Tuning a nanobody against a J domain-containing protein

The target is a J domain-containing protein from Methylococcales, possibly just one domain of it: MNVRQKDLYKILGVIDSAEIVVIKAAYKALMMMYHPDRSDGNKEEAIKKAKELNEAYTILTDPDKRKKYDMDRSGTTFKSAEKSEEELRTKKELKKSLAEIKTLLKEFQQLVKTLSH

The starting binder is a nanobody of 114 residues: QVQLVESGGGLVQAGGSLRLSCAASGSISSGNNVGWYRQAPGKQRELVAAIYRGEFLRYADSVKGRFTLSRDNAKNTVYLQMNSLKPEDTAVYYCNVLADTYYWGQGTQVTVSS

Backbone model:
């Protein structure tokens, strides 16, 4: 079972609410650690790490791409568990009910203004 | 595929300057990592200067203040301006680009005489 393809925040070692400046600082620090010329004999791993860091940077430092990634990540998380299906249904029902309550509150507030003393 | 050709190396006296060029045959963009590396006889290849994602310039401590990395995206070319050259800068200089993998040039010899 594949819960997610790549966690770009984990690749950079940051939390998913990290500010862009933190994401950039993490990228810079990690790229300093990974050199293509290391003589320790694993060029394929260095290439993989550098490409992963570049991908994470490209997506997470662009507001539109980050927003899309975060949306897709949330959808993937929900697809990973049958138990979460009940939670998703409940959350959708709560959001729908909250939206209805907010609408009713706005209508009531407008009615009160109309009847104001 | 990306092919890289370095040029501009040669023999220069200490204190002199050289400008290396790295011309790419495939497209390179501001989104690629581009760098200059060097290898002296009997030593491992080392980073000289790099630009990551078009934003982060990095220089080896030994060349800071003397070398400047730049690029001309319209010409698909990366430059290394080397000033105040020292005999210890003697090496073969390579450029590289990270695209689907790291691509390397053939290298250009820089020899700094005292």
């Amino acid at each position: 079972m594949n819960v997610r393809q790549k966690d770009l925040y984990k690749i950079l070692g940051v939390i998913d609410s990290a500010e862009i400046v933190v994401i950039k600082a993490a990228y810079k620090a990690l790229m300093m650690m990974y050199h293509p010329d290391r003589s320790d004999g694993n060029k394929e791993e260095a290439i993989k790490k550098a490409k992963e860091l570049n991908e994470a940077y490209t997506i997470l430092t662009d507001p539109d791409k980050r927003k899309k990634y975060d949306m897709d990540r949330s959808g993937t998380t929900f697809k990973s568990a049958e138990k979460s299906e009940e939670e998703l249904r409940t959350k959708k029902e709560l959001k729908k009910s909250l939206a209805e309550i907010k609408t009713l509150l706005k209508e009531f507030q407008q009615l009160v203004k109309t009847l104001s003393h | 595929q990306v092919q890289l050709v370095e040029s501009g190396g040669g023999l220069v006296q200490a204190g002199g300057s050289l400008r290396l060029s790295c011309a790419a045959s495939g497209s390179i963009s501001s989104g690629n990592n581009v760098g200059w590396y060097r290898q002296a006889p009997g030593k491992q290849r080392e980073l000289v200067a790099a630009i990551y994602r078009g934003e982060f310039l990095r220089y080896a401590d030994s060349v800071k203040g003397r070398f400047t990395l730049s690029r001309d995206n319209a010409k698909n070319t990366v430059y290394l301006q080397m000033n105040s050259l020292k005999p210890e800068d003697t090496a073969v200089y390579y450029c590289n680009v990270l695209a689907d993998t790291y691509y390397w040039g053939q290298g250009t010899q820089v020899t700094v005489s005292s």

The site spans a helical surface of the target, including Y27, M31, M32, I47, A50, K51, N54 and Y57, and a loop running from Y34 to R38. The nanobody meets it with all three CDR loops and part of its framework. Residues are numbered sequentially along each chain, not by an antibody scheme.

All structures and effects here come from a prediction model, and real binding may differ. Each mutant is built on the best design so far, the baseline, and compared with it.

1. What does Y52K do in CDR2, where the binder's tyrosine rests against target Y27 and M31? The mutant is predicted to bind worse, and the model cannot place it with confidence. A likely reason is that lysine brings a positive charge to a largely nonpolar patch.

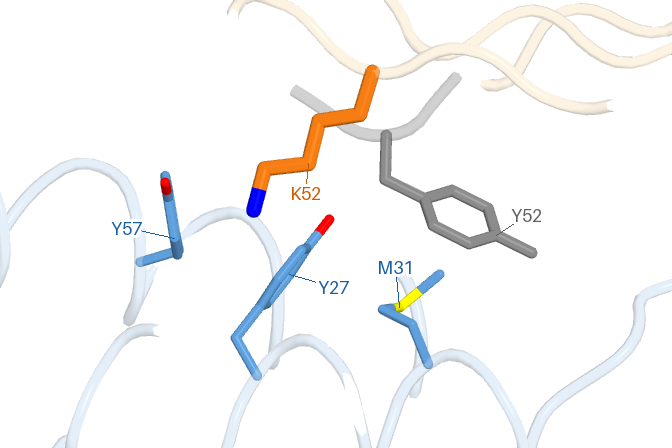
Y52K laid onto the baseline's pose near target Y27, M31 and Y57, with the old side chain in gray, the new one in orange and target residues in blue. Only one of the repeated predictions is pictured each time, with dashes for its possible hydrogen bonds; the description keeps to bonds found in a majority of the models.

2. How does D100W fare in CDR3, where the aspartate makes a backbone hydrogen bond with target K51? The predicted effect is negative, and no reliable pose emerges. Tryptophan may be too bulky here, and it gives up a negative charge that could complement the lysine.

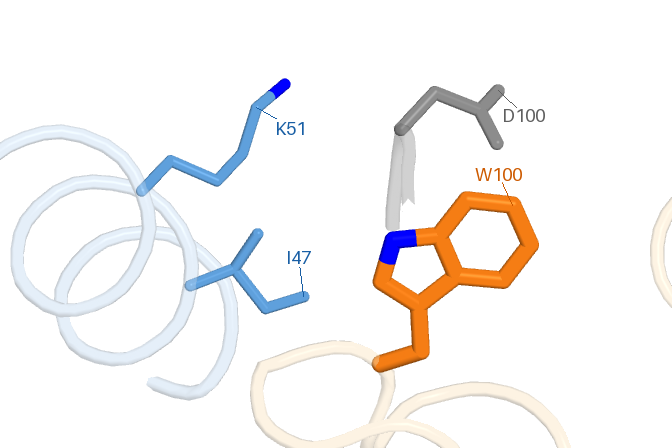
D100W laid onto the baseline's pose, with target I47 and K51.

3. What happens when N33L is paired with E55Q? Binder N33 hydrogen-bonds to target N54, while E55 forms a salt bridge with target K24 and a hydrogen bond with Y57. This mutant is less likely to bind, by the model, and its placement is uncertain. Leucine cannot hydrogen-bond through its side chain and glutamine has no charge, but either edit could be responsible.

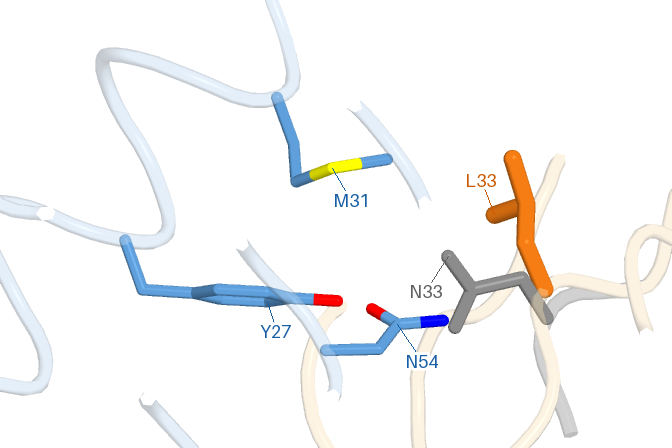
N33L laid onto the baseline's pose, with target Y27, M31 and N54.

4. What about N33G with D100N, replacing the binder's partners for target N54 and K51? The pair is predicted to bind worse, with no dependable pose. Glycine removes a hydrogen-bonding side chain, and asparagine keeps aspartate's shape without its charge. Either loss might matter.

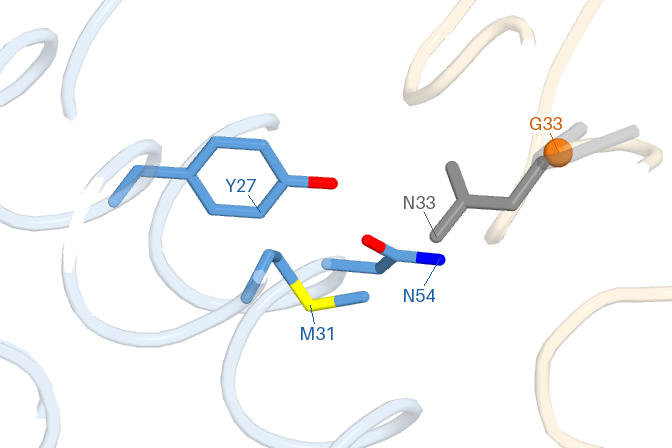
N33G laid onto the baseline's pose, with target Y27, M31 and N54.

5. How does the model respond to L98N, at a CDR3 leucine lying against target A50 and K51? The predicted effect is negative, and the binder finds no convincing position. Alanine and the hydrocarbon stem of lysine offer a greasy surface, which probably suits leucine better than a polar amide of similar size.

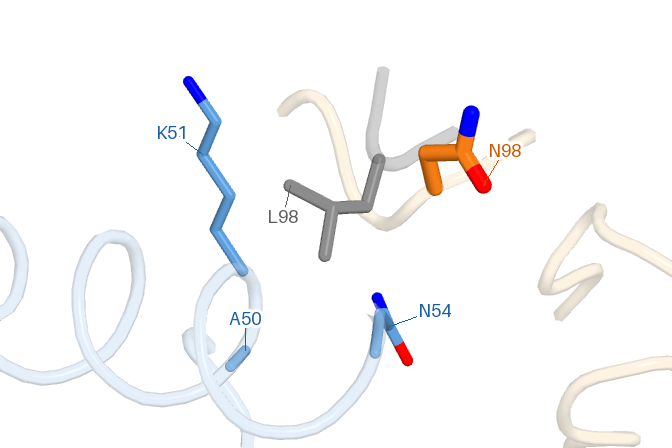
L98N, with target A50, K51 and N54.

6. What follows from R53G and F56W together in CDR2? The arginine touches target Y27, N54 and Y57 and hydrogen-bonds to T58, while the phenylalanine sits against target K24, Y27 and Y57. The mutant is predicted to bind better and becomes the baseline. G53 makes a backbone hydrogen bond with target Y27, W56 lies against target K28 and M32, and binder N96 reaches target P36. Dropping the long arginine may let the loop settle while the larger ring finds a new surface, though the two effects cannot be separated.

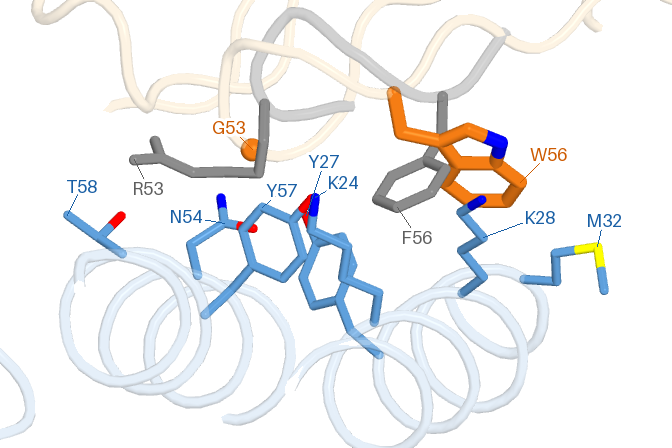
R53G and F56W, with target K24, Y27, K28, M32, N54, Y57 and T58.

7. What does Y52N make of the tyrosine's contacts with target Y27 and M31? The predicted effect is about neutral, and the baseline stays. Asparagine keeps Y27 but not M31, and binder R58 loses touch with target M32. The ring seems dispensable in this background, so the earlier trouble with lysine may reflect its charge or length.

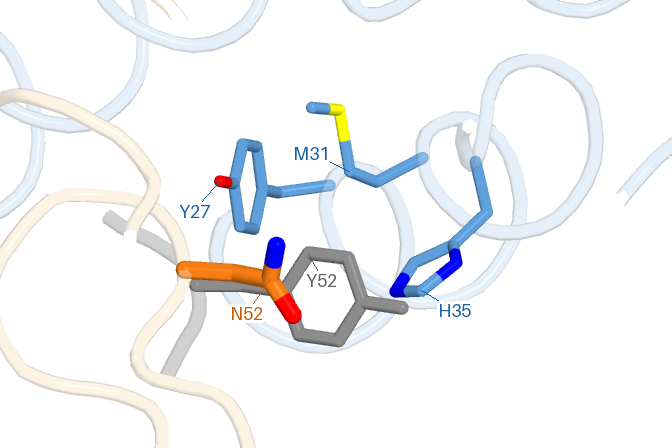
Y52N, with target Y27, M31 and H35.

8. Does E55D make a difference? The glutamate forms a salt bridge with target K24 and both touches and hydrogen-bonds to target Y57. By the model, this mutant is more likely to bind, and it is the new baseline. The shorter aspartate keeps both Y57 contacts and gives up the salt bridge. Binder W56 gains target Y27, while N96 lets go of target P36. The salt bridge appears unnecessary, and a shorter side chain may let the tryptophan sit more snugly.

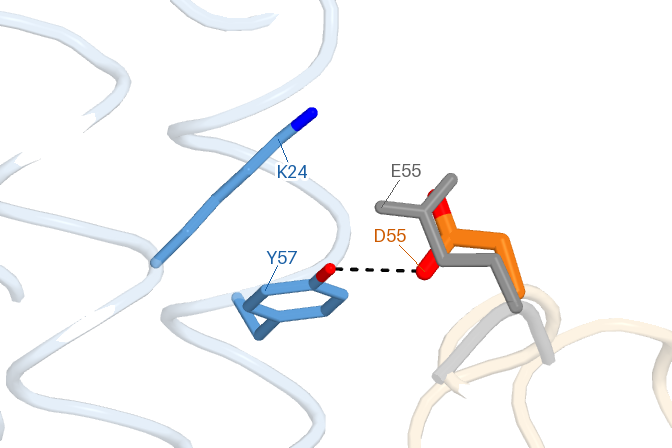
E55D, with target K24 and Y57.

9. How do N33K and R58Y work together, where the binder's asparagine bonds to target N54 and its arginine leans on target M32? The mutant is predicted to bind far worse, and the model settles on no clear pose. Lysine may be too long for a close hydrogen bond, or tyrosine may fit poorly beside the methionine.

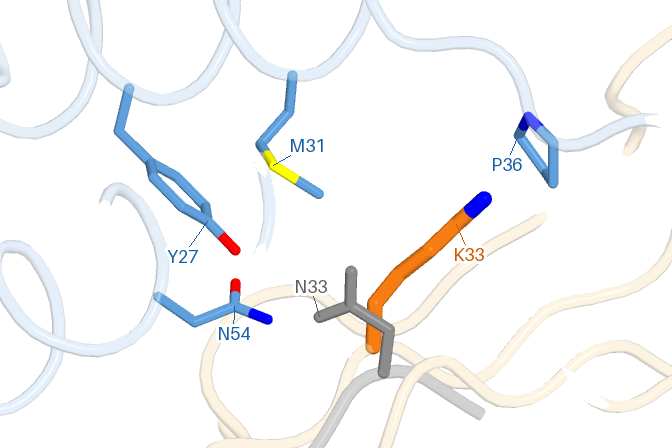
N33K, with target Y27, M31, P36 and N54.

10. What comes of combining G53A and D55N? The glycine has a backbone hydrogen bond with target Y27, and the aspartate touches and hydrogen-bonds to target Y57. The predicted effect is strongly positive, and both edits enter the baseline. A53 keeps the backbone bond and nestles against Y27 and Y57, while N55 makes no lasting contact. Binder R45 gains a backbone hydrogen bond with target H35, and N96 returns to target P36. A methyl group plausibly fills a small gap by the two tyrosines, but the lost charge at position 55 could also contribute.

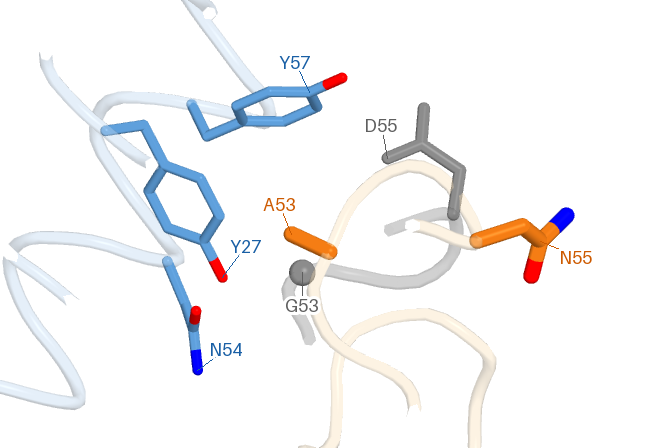
G53A and D55N, with target Y27, N54 and Y57.

11. What is the effect of G31E with W56D? The CDR1 glycine only grazes target N54, and the tryptophan covers target Y27, K28 and M32. This mutant is much less likely to bind, by the model, and cannot be placed reliably. Swapping a broad ring for a small acid probably strips away useful packing, although the new glutamate may share the blame.

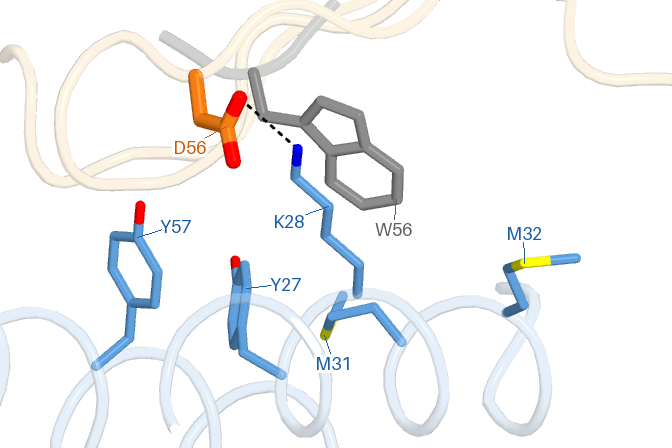
W56D, with target Y27, K28, M31, M32 and Y57.

12. And G31Q with Y102M, changing the glycine near target N54 and the CDR3 tyrosine against target P36 and I47? The pair is predicted to bind worse. Q31 reaches target T58, and M102 keeps both of the tyrosine's partners. However, binder Y37 shifts from target P36 to D37, and binder R45 loses its bond with target H35 and a salt bridge with D37. A flexible methionine may support the target's loop less well than a ring, though neither edit is tested alone.

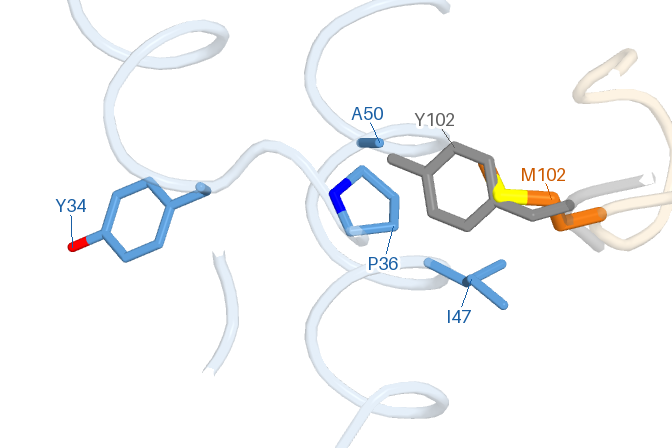
Y102M, with target Y34, P36, I47 and A50.

13. What does R58F do by itself, where the binder's arginine lies along target M32? The predicted effect is negative. Phenylalanine still touches M32, and binder Y52 now does too, but binder Y37 and R45 lose target H35, and N96 loses target P36. The rigid ring may nudge the nanobody away from the target's loop.

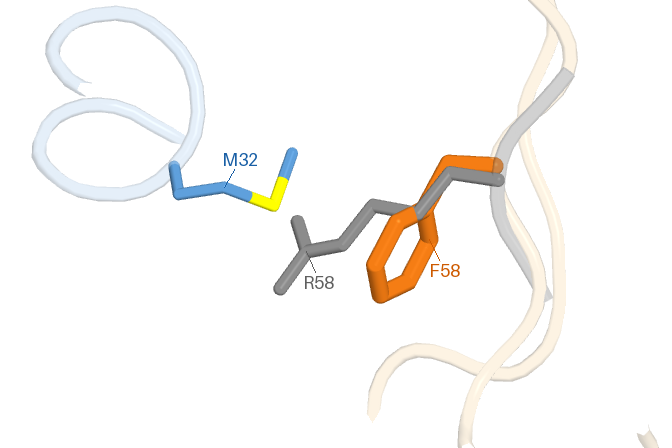
R58F, with target M32.

14. How does G31L fare alone, at the glycine that brushes target N54? The mutant is predicted to bind about as well as the baseline, and the edit is not kept. Leucine finds no consistent partner, while neighboring binder N32 touches target N54. Position 31 probably lies at the rim, with room to spare.

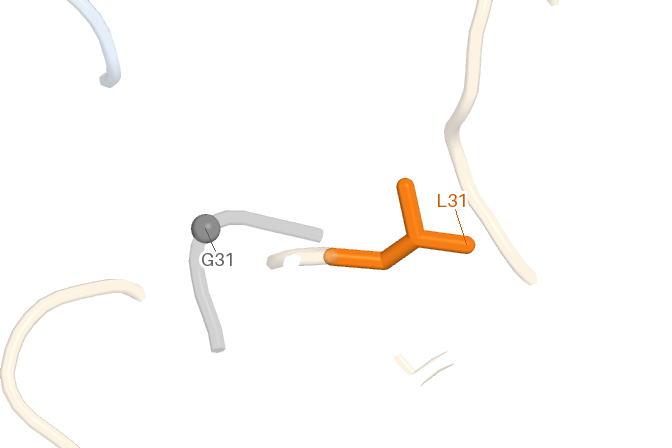
G31L, with no target residue close enough to be drawn.

15. What about N33L with Y52M, replacing the binder's hydrogen bond to target N54 and its ring against target Y27 and M31? The predicted effect is strongly negative, with no trustworthy pose. Since position 52 tolerated asparagine earlier, suspicion falls on the loss of N33, but methionine is not cleared.

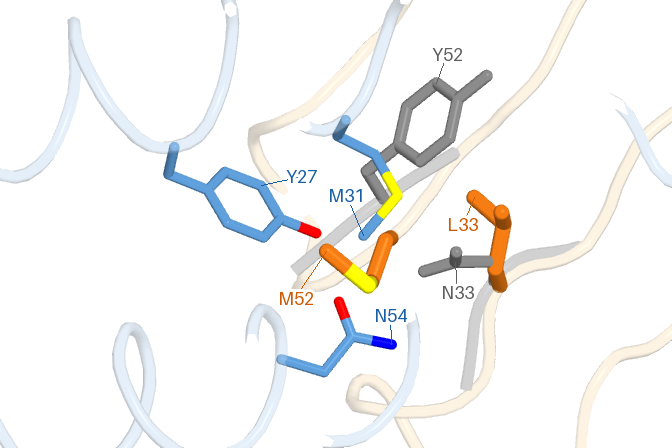
N33L and Y52M laid onto the baseline's pose, with target Y27, M31 and N54.

16. How does L98W change things at the leucine beside target A50 and K51? The mutant is predicted to bind much worse. Tryptophan keeps A50, leaves K51 and spreads over target M31, H35 and P36, while binder L47 and Y52 also pick up H35. Meanwhile binder Y37 loses target P36, and R45 loses both H35 and D37. The big ring seems to wedge against the target's loop, displacing framework contacts that the new ones do not make up for.

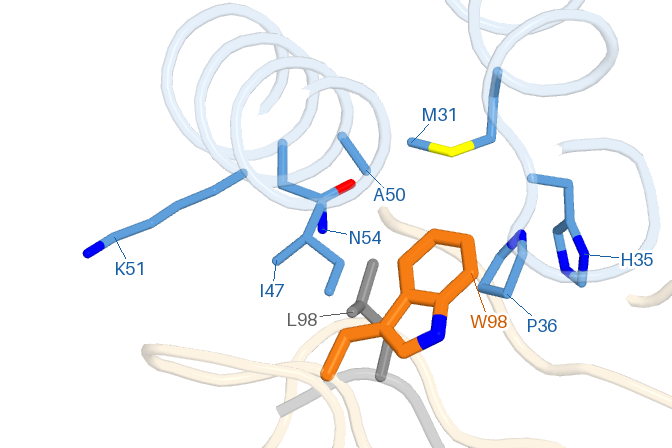
L98W, with target M31, H35, P36, I47, A50, K51 and N54.

17. What do A53K and Y102R do together? The alanine sits against target Y27 and Y57, with a backbone bond to Y27, and the tyrosine meets target P36 and I47. By the model, the mutant is far less likely to bind. Both positions keep their partners and add more: K53 reaches target N54 and hydrogen-bonds to T58, while R102 bonds to the backbone of target P36 and forms a salt bridge with D37. But the pose shifts, with binder Y37 trading target H35 and P36 for D37, and R45 losing H35. Either long, charged side chain may be pushing the nanobody out of position.

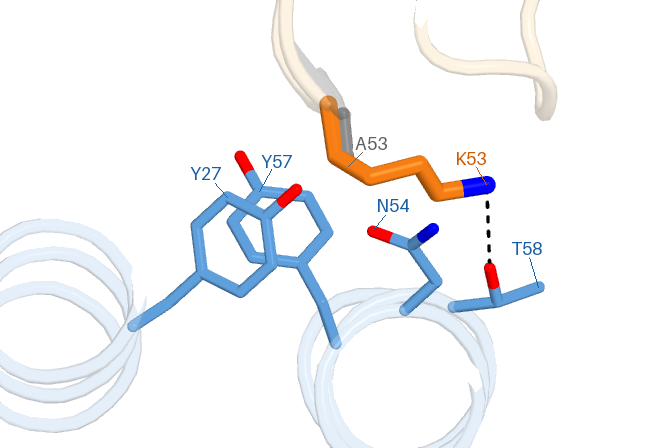
A53K, with target Y27, N54, Y57 and T58.

18. What happens with W56F, which restores the starting residue where tryptophan covers target Y27, K28 and M32? The predicted effect is strongly negative. Phenylalanine holds K28 and M32 but not Y27, and binder R45 loses its bond with target H35. This single edit suggests that the larger ring matters here, probably because it spans all three target residues.

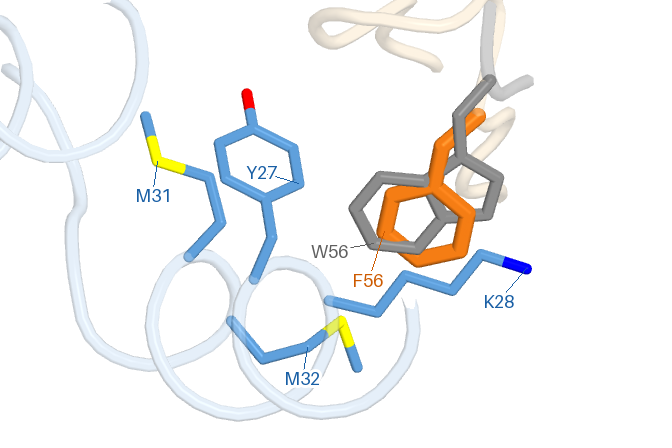
W56F, with target Y27, K28, M31 and M32.

The best design is mutant 10, which carries R53A, E55N and F56W, all in CDR2. It has a confidently modelled interface and is predicted to bind far better than the start: QVQLVESGGGLVQAGGSLRLSCAASGSISSGNNVGWYRQAPGKQRELVAAIYAGNWLRYADSVKGRFTLSRDNAKNTVYLQMNSLKPEDTAVYYCNVLADTYYWGQGTQVTVSS

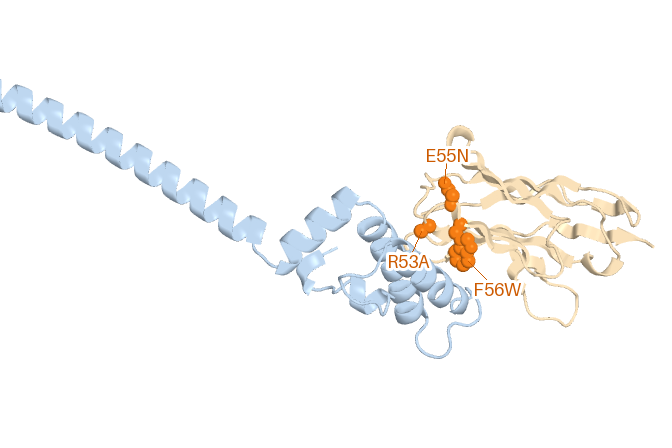
The whole final complex, with the target in pale blue, the binder in pale orange and the side chains that differ from the start as orange spheres.

So what does this target want from a binder? On its helical surface, the predictions favor tryptophan at binder position 56, across target Y27, K28 and M32, and a small residue at 53, beside target Y27 and Y57. Alanine at 53 does best, with the caveat that it arrives alongside N55. Position 55 needs no salt bridge to target K24. Position 58 prefers arginine to phenylalanine, 52 accepts tyrosine or asparagine, and 31 has room for leucine.

Further along the site, the predictions favor a medium-sized nonpolar leucine at binder position 98, against target A50 and K51, and keeping D100 beside K51. N33, bonded to target N54, and Y102, against target P36 and I47, also look worth keeping, although both are only ever changed in pairs. The target's H35, P36 and D37 are held by the binder's framework residues Y37, R45 and W104, with help from N96.

The predictions argue against lysine at 52, a polar or oversized residue at 98, tryptophan at 100 and a smaller side chain at 56. Extra contacts are no guarantee of progress: several mutants gain them, lose the bond between binder R45 and target H35, and are predicted to bind worse.